Substitutions in a minibinder against a bacterial YhcG N-terminal domain-containing protein

The target is a bacterial YhcG N-terminal domain-containing protein.

Target sequence: MSKPASKKKITSPAITKAYPVLLEDIGQLLEAARRSSARAVNALMTATYREIGRRIVEFEQGGKKRAGYGAELLEQLAQDLTAQFGRGFSRRNLQDMRSLYQAFSLEQIWQALSAKSV

Starting binder sequence: SEEKYRKLATVLFNAYANSYDYAVRKGDDELRKGAVDSLKMLRESGLSDYLPPELREALEEIIREN

All structures and binding outcomes described here are predicted by computation, and none has been measured.

Trial 1. The starting design, the first reference, receives Leu12Thr and Ala15Val in helix 1. Leu12 lies against target Thr46, Ile109 and Leu113, and Ala15 against target Met45 and Tyr49. Predicted binding is far weaker, and the reference stays. The variant cannot be placed reliably on the target. Threonine may fill the mostly nonpolar site poorly, or valine may crowd a space suited to alanine.

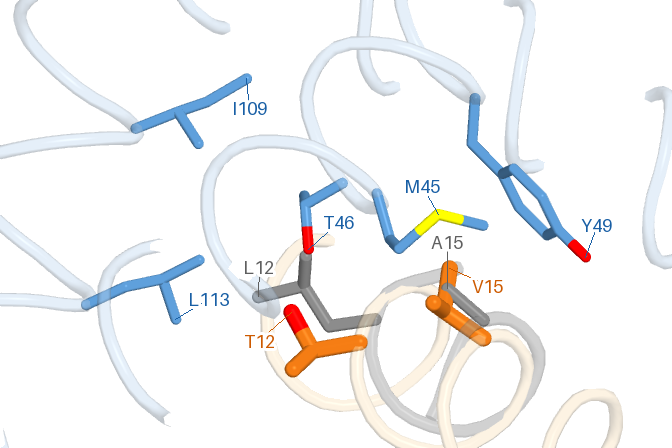
Leu12Thr and Ala15Val are shown with old side chains in gray, new ones in orange, and target Met45, Thr46, Tyr49, Ile109 and Leu113 in blue. Only one of the repeated predictions is pictured each time, with dashes for its possible hydrogen bonds; some don't hold up in repeat predictions, and the text doesn't count them.

Trial 2. Tyr5Trp enlarges a helix 1 ring that rests on target Phe104, while Asp37Tyr replaces a helix 2 residue that grazes target Arg35. Predicted affinity is essentially unchanged, and neither substitution is kept. Trp5 retains the Phe104 contact, and Tyr37 meets target Ala38 and Arg39, hydrogen bonding to the latter. Binder Asn14 loses its hydrogen bond to target Asn93. These changes may offset one another or simply matter little.

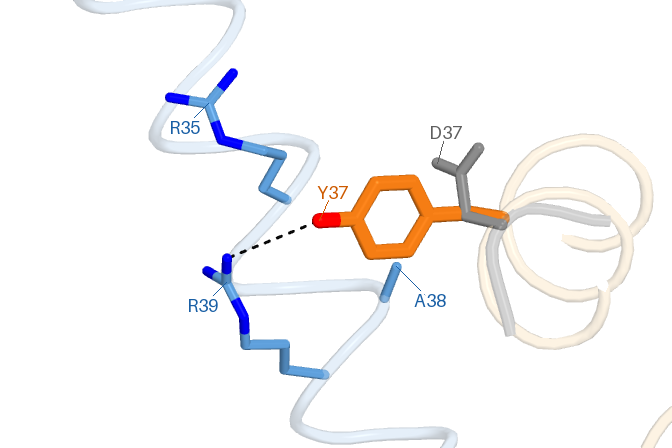
Asp37Tyr is shown with target Arg35, Ala38 and Arg39.

Trial 3. Glu30Ala and Ser38Ala both fall in helix 2, where Glu30 brushes target Arg34 and Ser38 sits against target Asn42. The predicted effect is positive, and this variant becomes the reference. Binder Ala30 has no persistent partner, while binder Ala38 keeps the Asn42 contact. No new contact explains the gain, which may reflect alanine's strong tendency to form helices.

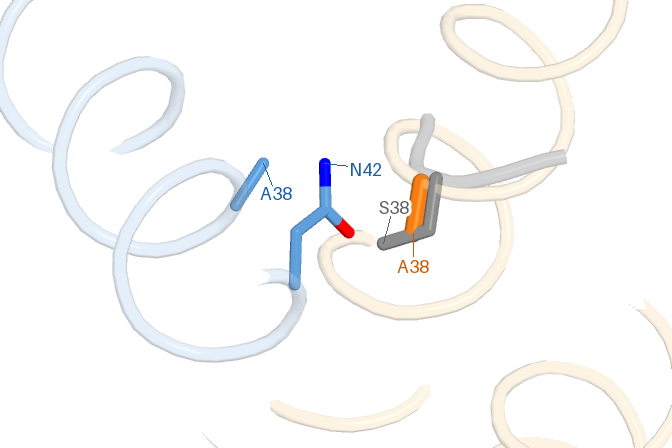
Binder Ser38Ala is shown with target Ala38 and Asn42.

Trial 4. Tyr5Trp, beside target Phe104, is now paired with Ala38Pro, which replaces the binder alanine touching target Asn42. The pair is predicted to diminish binding and is dropped. Trp5 again meets Phe104, Pro38 touches target Val41 and Asn42, and binder Met41 gains contacts with target Ala38 and Arg39. Since Trp5 appears tolerated in trial 2, the likelier cause is proline, which lacks the backbone hydrogen bond donor that a helix needs.

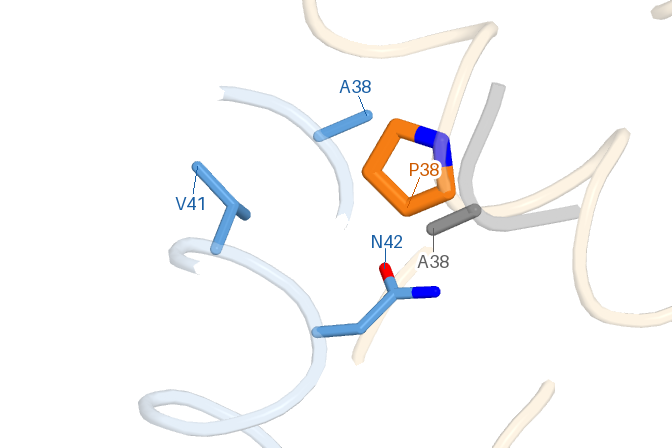
Binder Ala38Pro appears with target Ala38, Val41 and Asn42.

Trial 5. Lys4Asp reverses a helix 1 charge next to target Ala103 and Phe104, and Ser45Asn alters a helix 2 contact with target Leu113. The variant is about level by the score, so the reference stands. Asp4 touches only Phe104, and Asn45 hydrogen bonds to the Leu113 backbone. That bond may compensate for binder loop residue Leu47 leaving target Ala112 and Leu113.

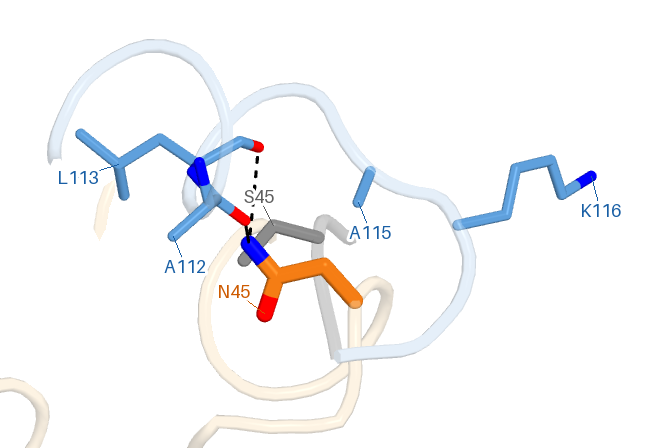
Ser45Asn is shown with target Ala112, Leu113, Ala115 and Lys116.

Trial 6. Helix 1 takes Leu8Val and Asp21Phe. Leu8 nestles among target Leu100, Phe104 and Ile109, and Asp21 forms a salt bridge with target Arg87. The predicted effect is strongly negative, and both are discarded. No dependable model of the complex emerges. Valine may be too short for the hydrophobic patch, and phenylalanine cannot keep the salt bridge, but the two effects are not separated.

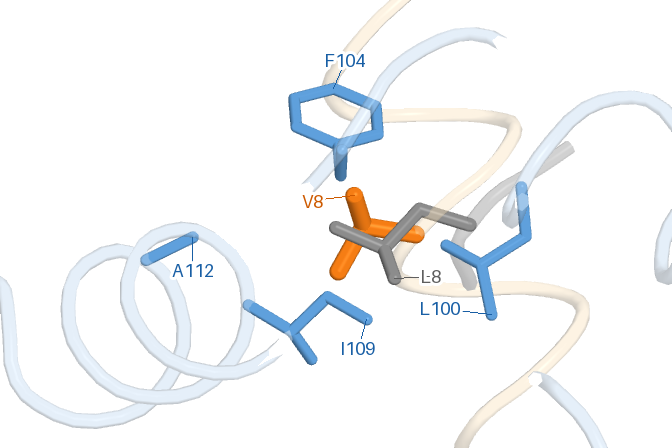
Leu8Val is drawn with target Leu100, Phe104, Ile109 and Ala112.

Trial 7. Ser19Phe, Leu31Lys and Ala58Glu change helices 1, 2 and 3, respectively. Ser19 touches target Met45, Leu31 touches target Val41, and Ala58 has no regular partner. Predicted affinity is higher, and all three enter the reference. Phe19 covers both Val41 and Met45, Lys31 lies against target Ala38, and Glu58 forms a salt bridge with target Arg87. Added nonpolar burial and the new charge pair are both plausible contributors.

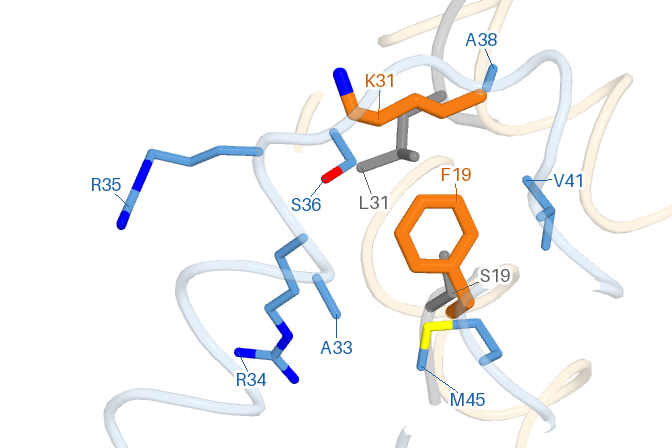
Ser19Phe and Leu31Lys are shown with target residues including Ala38, Val41 and Met45.

Trial 8. Asn14Gly and Phe19Tyr in helix 1 are combined with Arg43Gln in helix 2. Asn14 rests on target Gly88 and hydrogen bonds to target Asn93, Phe19 covers target Val41 and Met45, and Arg43 makes no lasting contact. The variant is far inferior by the score and is not retained. Gly14 only skims target Tyr49, Arg87 and Gly88, Tyr19 keeps both ring contacts, and Gln43 stays unengaged. Binder Arg6 also approaches the like-charged target Arg92. Glycine may loosen the helix and its packing, or the tyrosine hydroxyl may suit the nonpolar patch poorly.

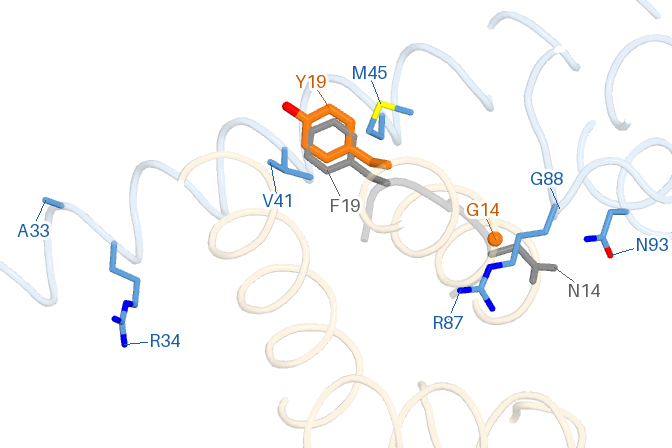
Phe19Tyr and Asn14Gly are shown with target residues including Val41, Met45, Gly88 and Asn93.

Trial 9. Tyr5Phe and Tyr16Met replace two helix 1 tyrosines. Tyr5 contacts target Phe104, while Tyr16 lies against target Asn42 and Met45 and hydrogen bonds to target Thr46. Predicted affinity is much lower, leaving the reference in place. Both new residues keep the packing partners, but the Thr46 bond disappears. Binder Lys7 and Phe19 lose packing against target Ser99 and Met45, respectively, although binder Ala15 and Met41 gain contacts. Loss of the Tyr16 ring and hydroxyl seems the likelier cause.

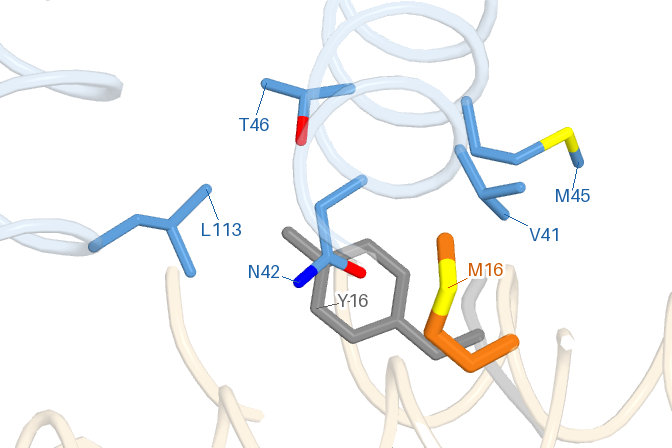
Tyr16Met appears with target Val41, Asn42, Met45, Thr46 and Leu113.

Trial 10. Asn18Leu replaces a helix 1 amide that hydrogen bonds to the backbone of target Phe85 and Arg87. Ala35Asn changes a helix 2 residue in light contact with target Val41. Together they are predicted to diminish binding sharply, and neither is kept. The bound arrangement is too uncertain to assign contacts. Leucine's side chain cannot bond to the target loop, a plausible cause, though asparagine may also disturb helix 2.

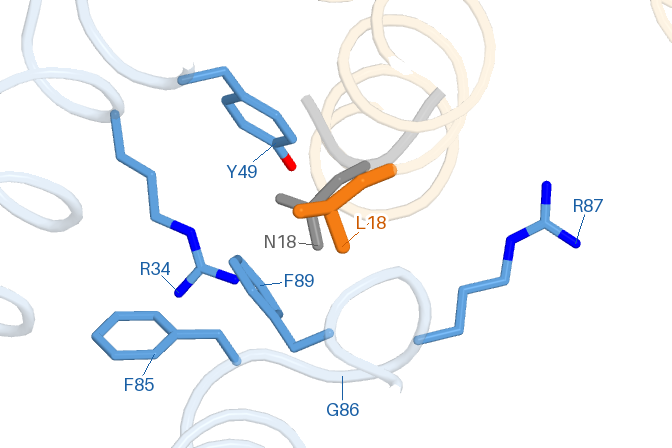
Asn18Leu is drawn with target residues including Phe85, Gly86 and Arg87.

Trial 11. Asp21Asn and Glu58Gln neutralize two binder acids near target Arg87, which Asp21 only brushes in this reference and Glu58 holds in a salt bridge. Predicted binding is weaker, so the acids stay. Both amides make only marginal contact with Arg87, binder Ala17 loses its contact with it, and binder Arg6 nears target Arg92. Negative charge beside Arg87 therefore appears useful.

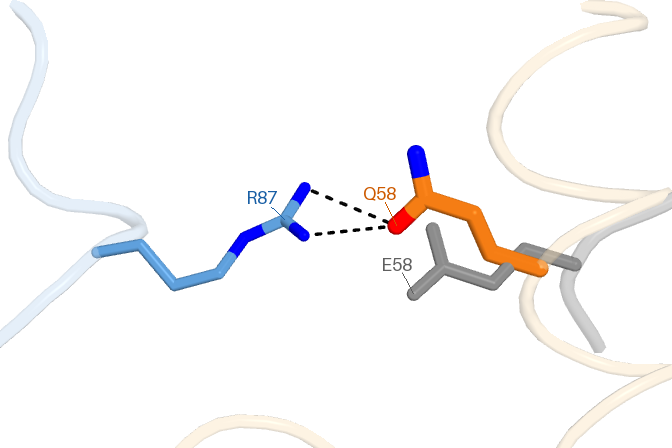
Glu58Gln is shown with target Arg87.

Trial 12. Val11Asn alters a helix 1 residue surrounded by target Tyr49, Asp96, Met97 and Leu100, and Ala35Met enlarges one that grazes target Val41. A large negative effect is predicted, and the reference is unchanged. The variant has no reliable placement on the target. Burying an amide in this largely hydrophobic pocket is probably costly, but crowding at binder position 35 could contribute both here and in trial 10.

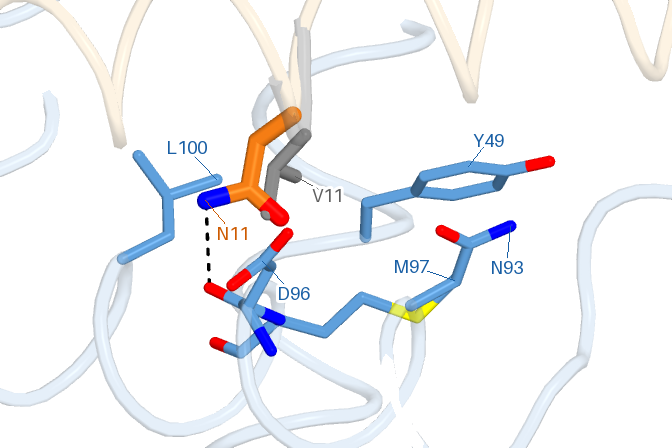
Val11Asn appears with target Tyr49, Asn93, Asp96, Met97 and Leu100.

Trial 13. Tyr5Lys, Phe19Ile and Lys31Val are made together. On the target, Tyr5 contacts Phe104, Phe19 contacts Val41 and Met45, and Lys31 contacts Ala38. Predicted binding is much weaker, and the set is dropped. Lys5 disengages, Ile19 reaches only Met45, and Val31 just brushes Val41. Binder Ala15 gains contact with Met45, and binder Arg6 nears target Arg92. Reduced packing at the three substituted sites probably accounts for the decline, in unknown shares.

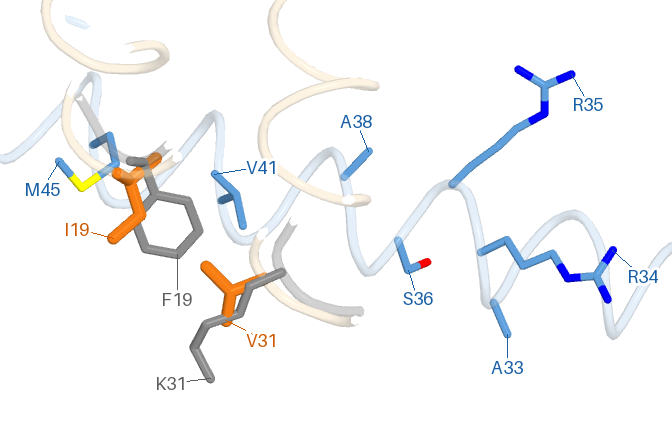
Phe19Ile and Lys31Val are shown with target residues including Ala38, Val41 and Met45.

Trial 14. Helix 2 takes Lys31Ile and Ser45Tyr, at positions touching target Ala38 and Leu113, respectively. With predicted affinity far lower, neither is carried forward. Ile31 has no stable contact, while Tyr45 keeps Leu113 and hydrogen bonds to target Asn42. Binder Met41 gains packing and binder Glu44 pairs with target Arg35, but binder Lys7, Leu12 and Leu47 lose contact with target Asp96, Leu113 and Ala112, respectively. The bulky tyrosine may shift helix 1 from its seat, and losing Lys31 may also matter.

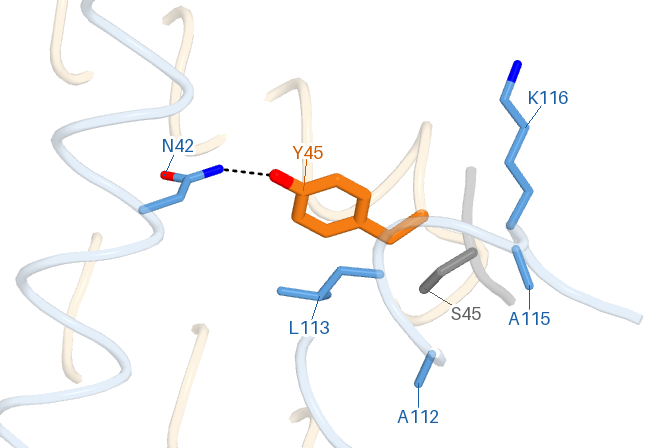
Ser45Tyr is drawn with target residues including Asn42, Ala112 and Leu113.

Trial 15. Asn14Met replaces the residue that touches target Gly88 and hydrogen bonds to target Asn93. Ala30Glu restores the starting glutamate at a position now grazing target Ala38. The pair is predicted to boost binding and joins the reference. Met14 keeps Gly88 without the hydrogen bond, and Glu30 remains peripheral. Binder Ala17 loses contact with target Arg87, and binder Arg6 nears target Arg92, so these shifts alone are unlikely to explain earlier declines. The contacts do not account for the gain, although methionine may stabilize helix 1 better than asparagine or glycine.

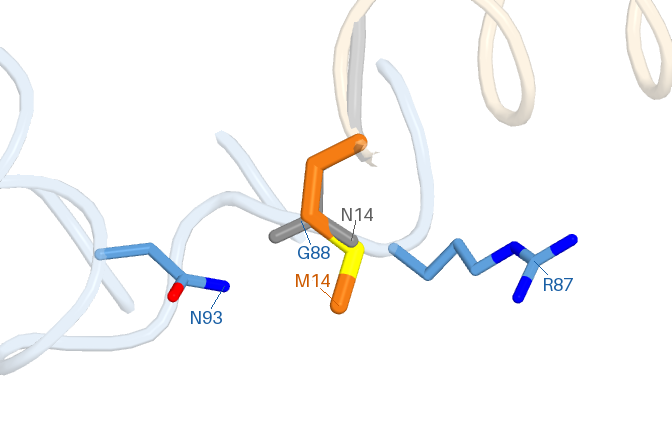
Asn14Met is shown with target Arg87, Gly88 and Asn93.

Trial 16. Tyr5Glu and Arg25Ser lie toward opposite ends of helix 1, where Tyr5 rests on target Phe104 and Arg25 sits near the like-charged target Arg34. By the score the variant is markedly inferior, and it is set aside. Neither new residue engages the target. Loss of the ring probably outweighs any relief of repulsion, consistent with tryptophan and phenylalanine keeping the Phe104 contact and lysine losing it.

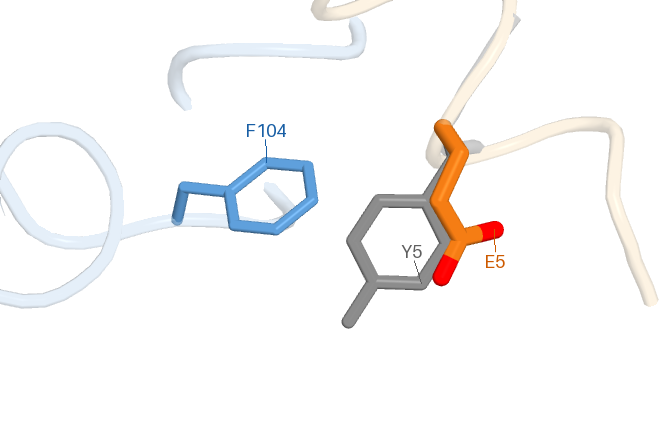
Tyr5Glu appears with target Phe104.

Trial 17. Glu2Lys in helix 1 and Glu57Ala in helix 3 replace acids with no sustained target contact. The predicted effect is neutral, and the reference is retained. The new residues also stay clear of the target, which probably explains why their charge matters little.

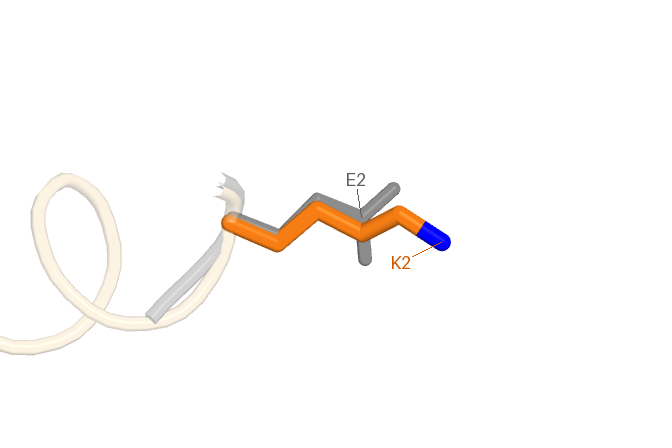
Glu2Lys is shown with no target residue close enough to draw.

The best design is the reference from trial 15, with a confidently modelled interface and far stronger predicted binding than the start. It carries Asn14Met, Ser19Phe, Leu31Lys, Ser38Ala and Ala58Glu, with position 30 back at glutamate.

Final binder sequence: SEEKYRKLATVLFMAYANFYDYAVRKGDDEKRKGAVDALKMLRESGLSDYLPPELREELEEIIREN

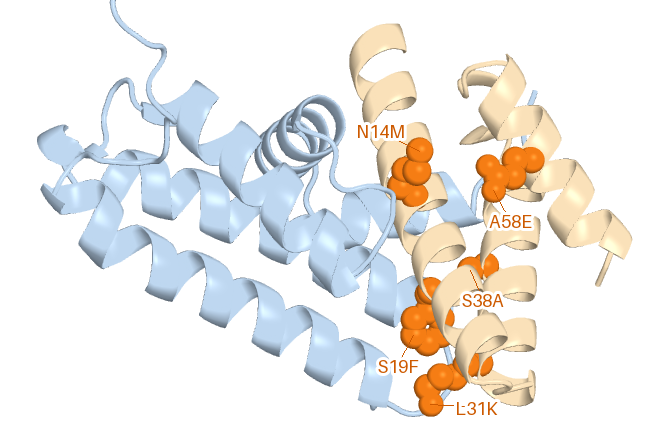
The final complex is shown with the target in pale blue, the binder in pale orange, and side chains that differ from the start as orange spheres.

The predictions favor an interface carried by binder helix 1, although each positional preference is inferred from combined substitutions. They favor hydrophobic side chains of the original size at binder Leu8, Val11, Leu12 and Ala15, facing the surface that includes target Tyr49, Met97, Leu100, Ile109 and Leu113. They also favor an aromatic ring at binder position 5 against target Phe104, and phenylalanine at position 19 over target Val41 and Met45. The preferred polar contacts join binder Tyr16 to target Thr46, binder Asn18 to the backbone of target Phe85 and Arg87, and binder Asp21 and Glu58 to target Arg87. Around this core, the higher-scoring combinations include binder Met14, Lys31 and Ala38, with Ala35 left small.

The predictions disfavor polar replacements in the hydrophobic core, charged residues at binder position 5, and loss of the acids beside target Arg87. Designs also score lower when they include glycine at binder position 14, proline at 38, valine or isoleucine at 31, or tyrosine at 45. Overall, predicted binding is better served by keeping helix 1 well seated than by adding contacts from helix 2.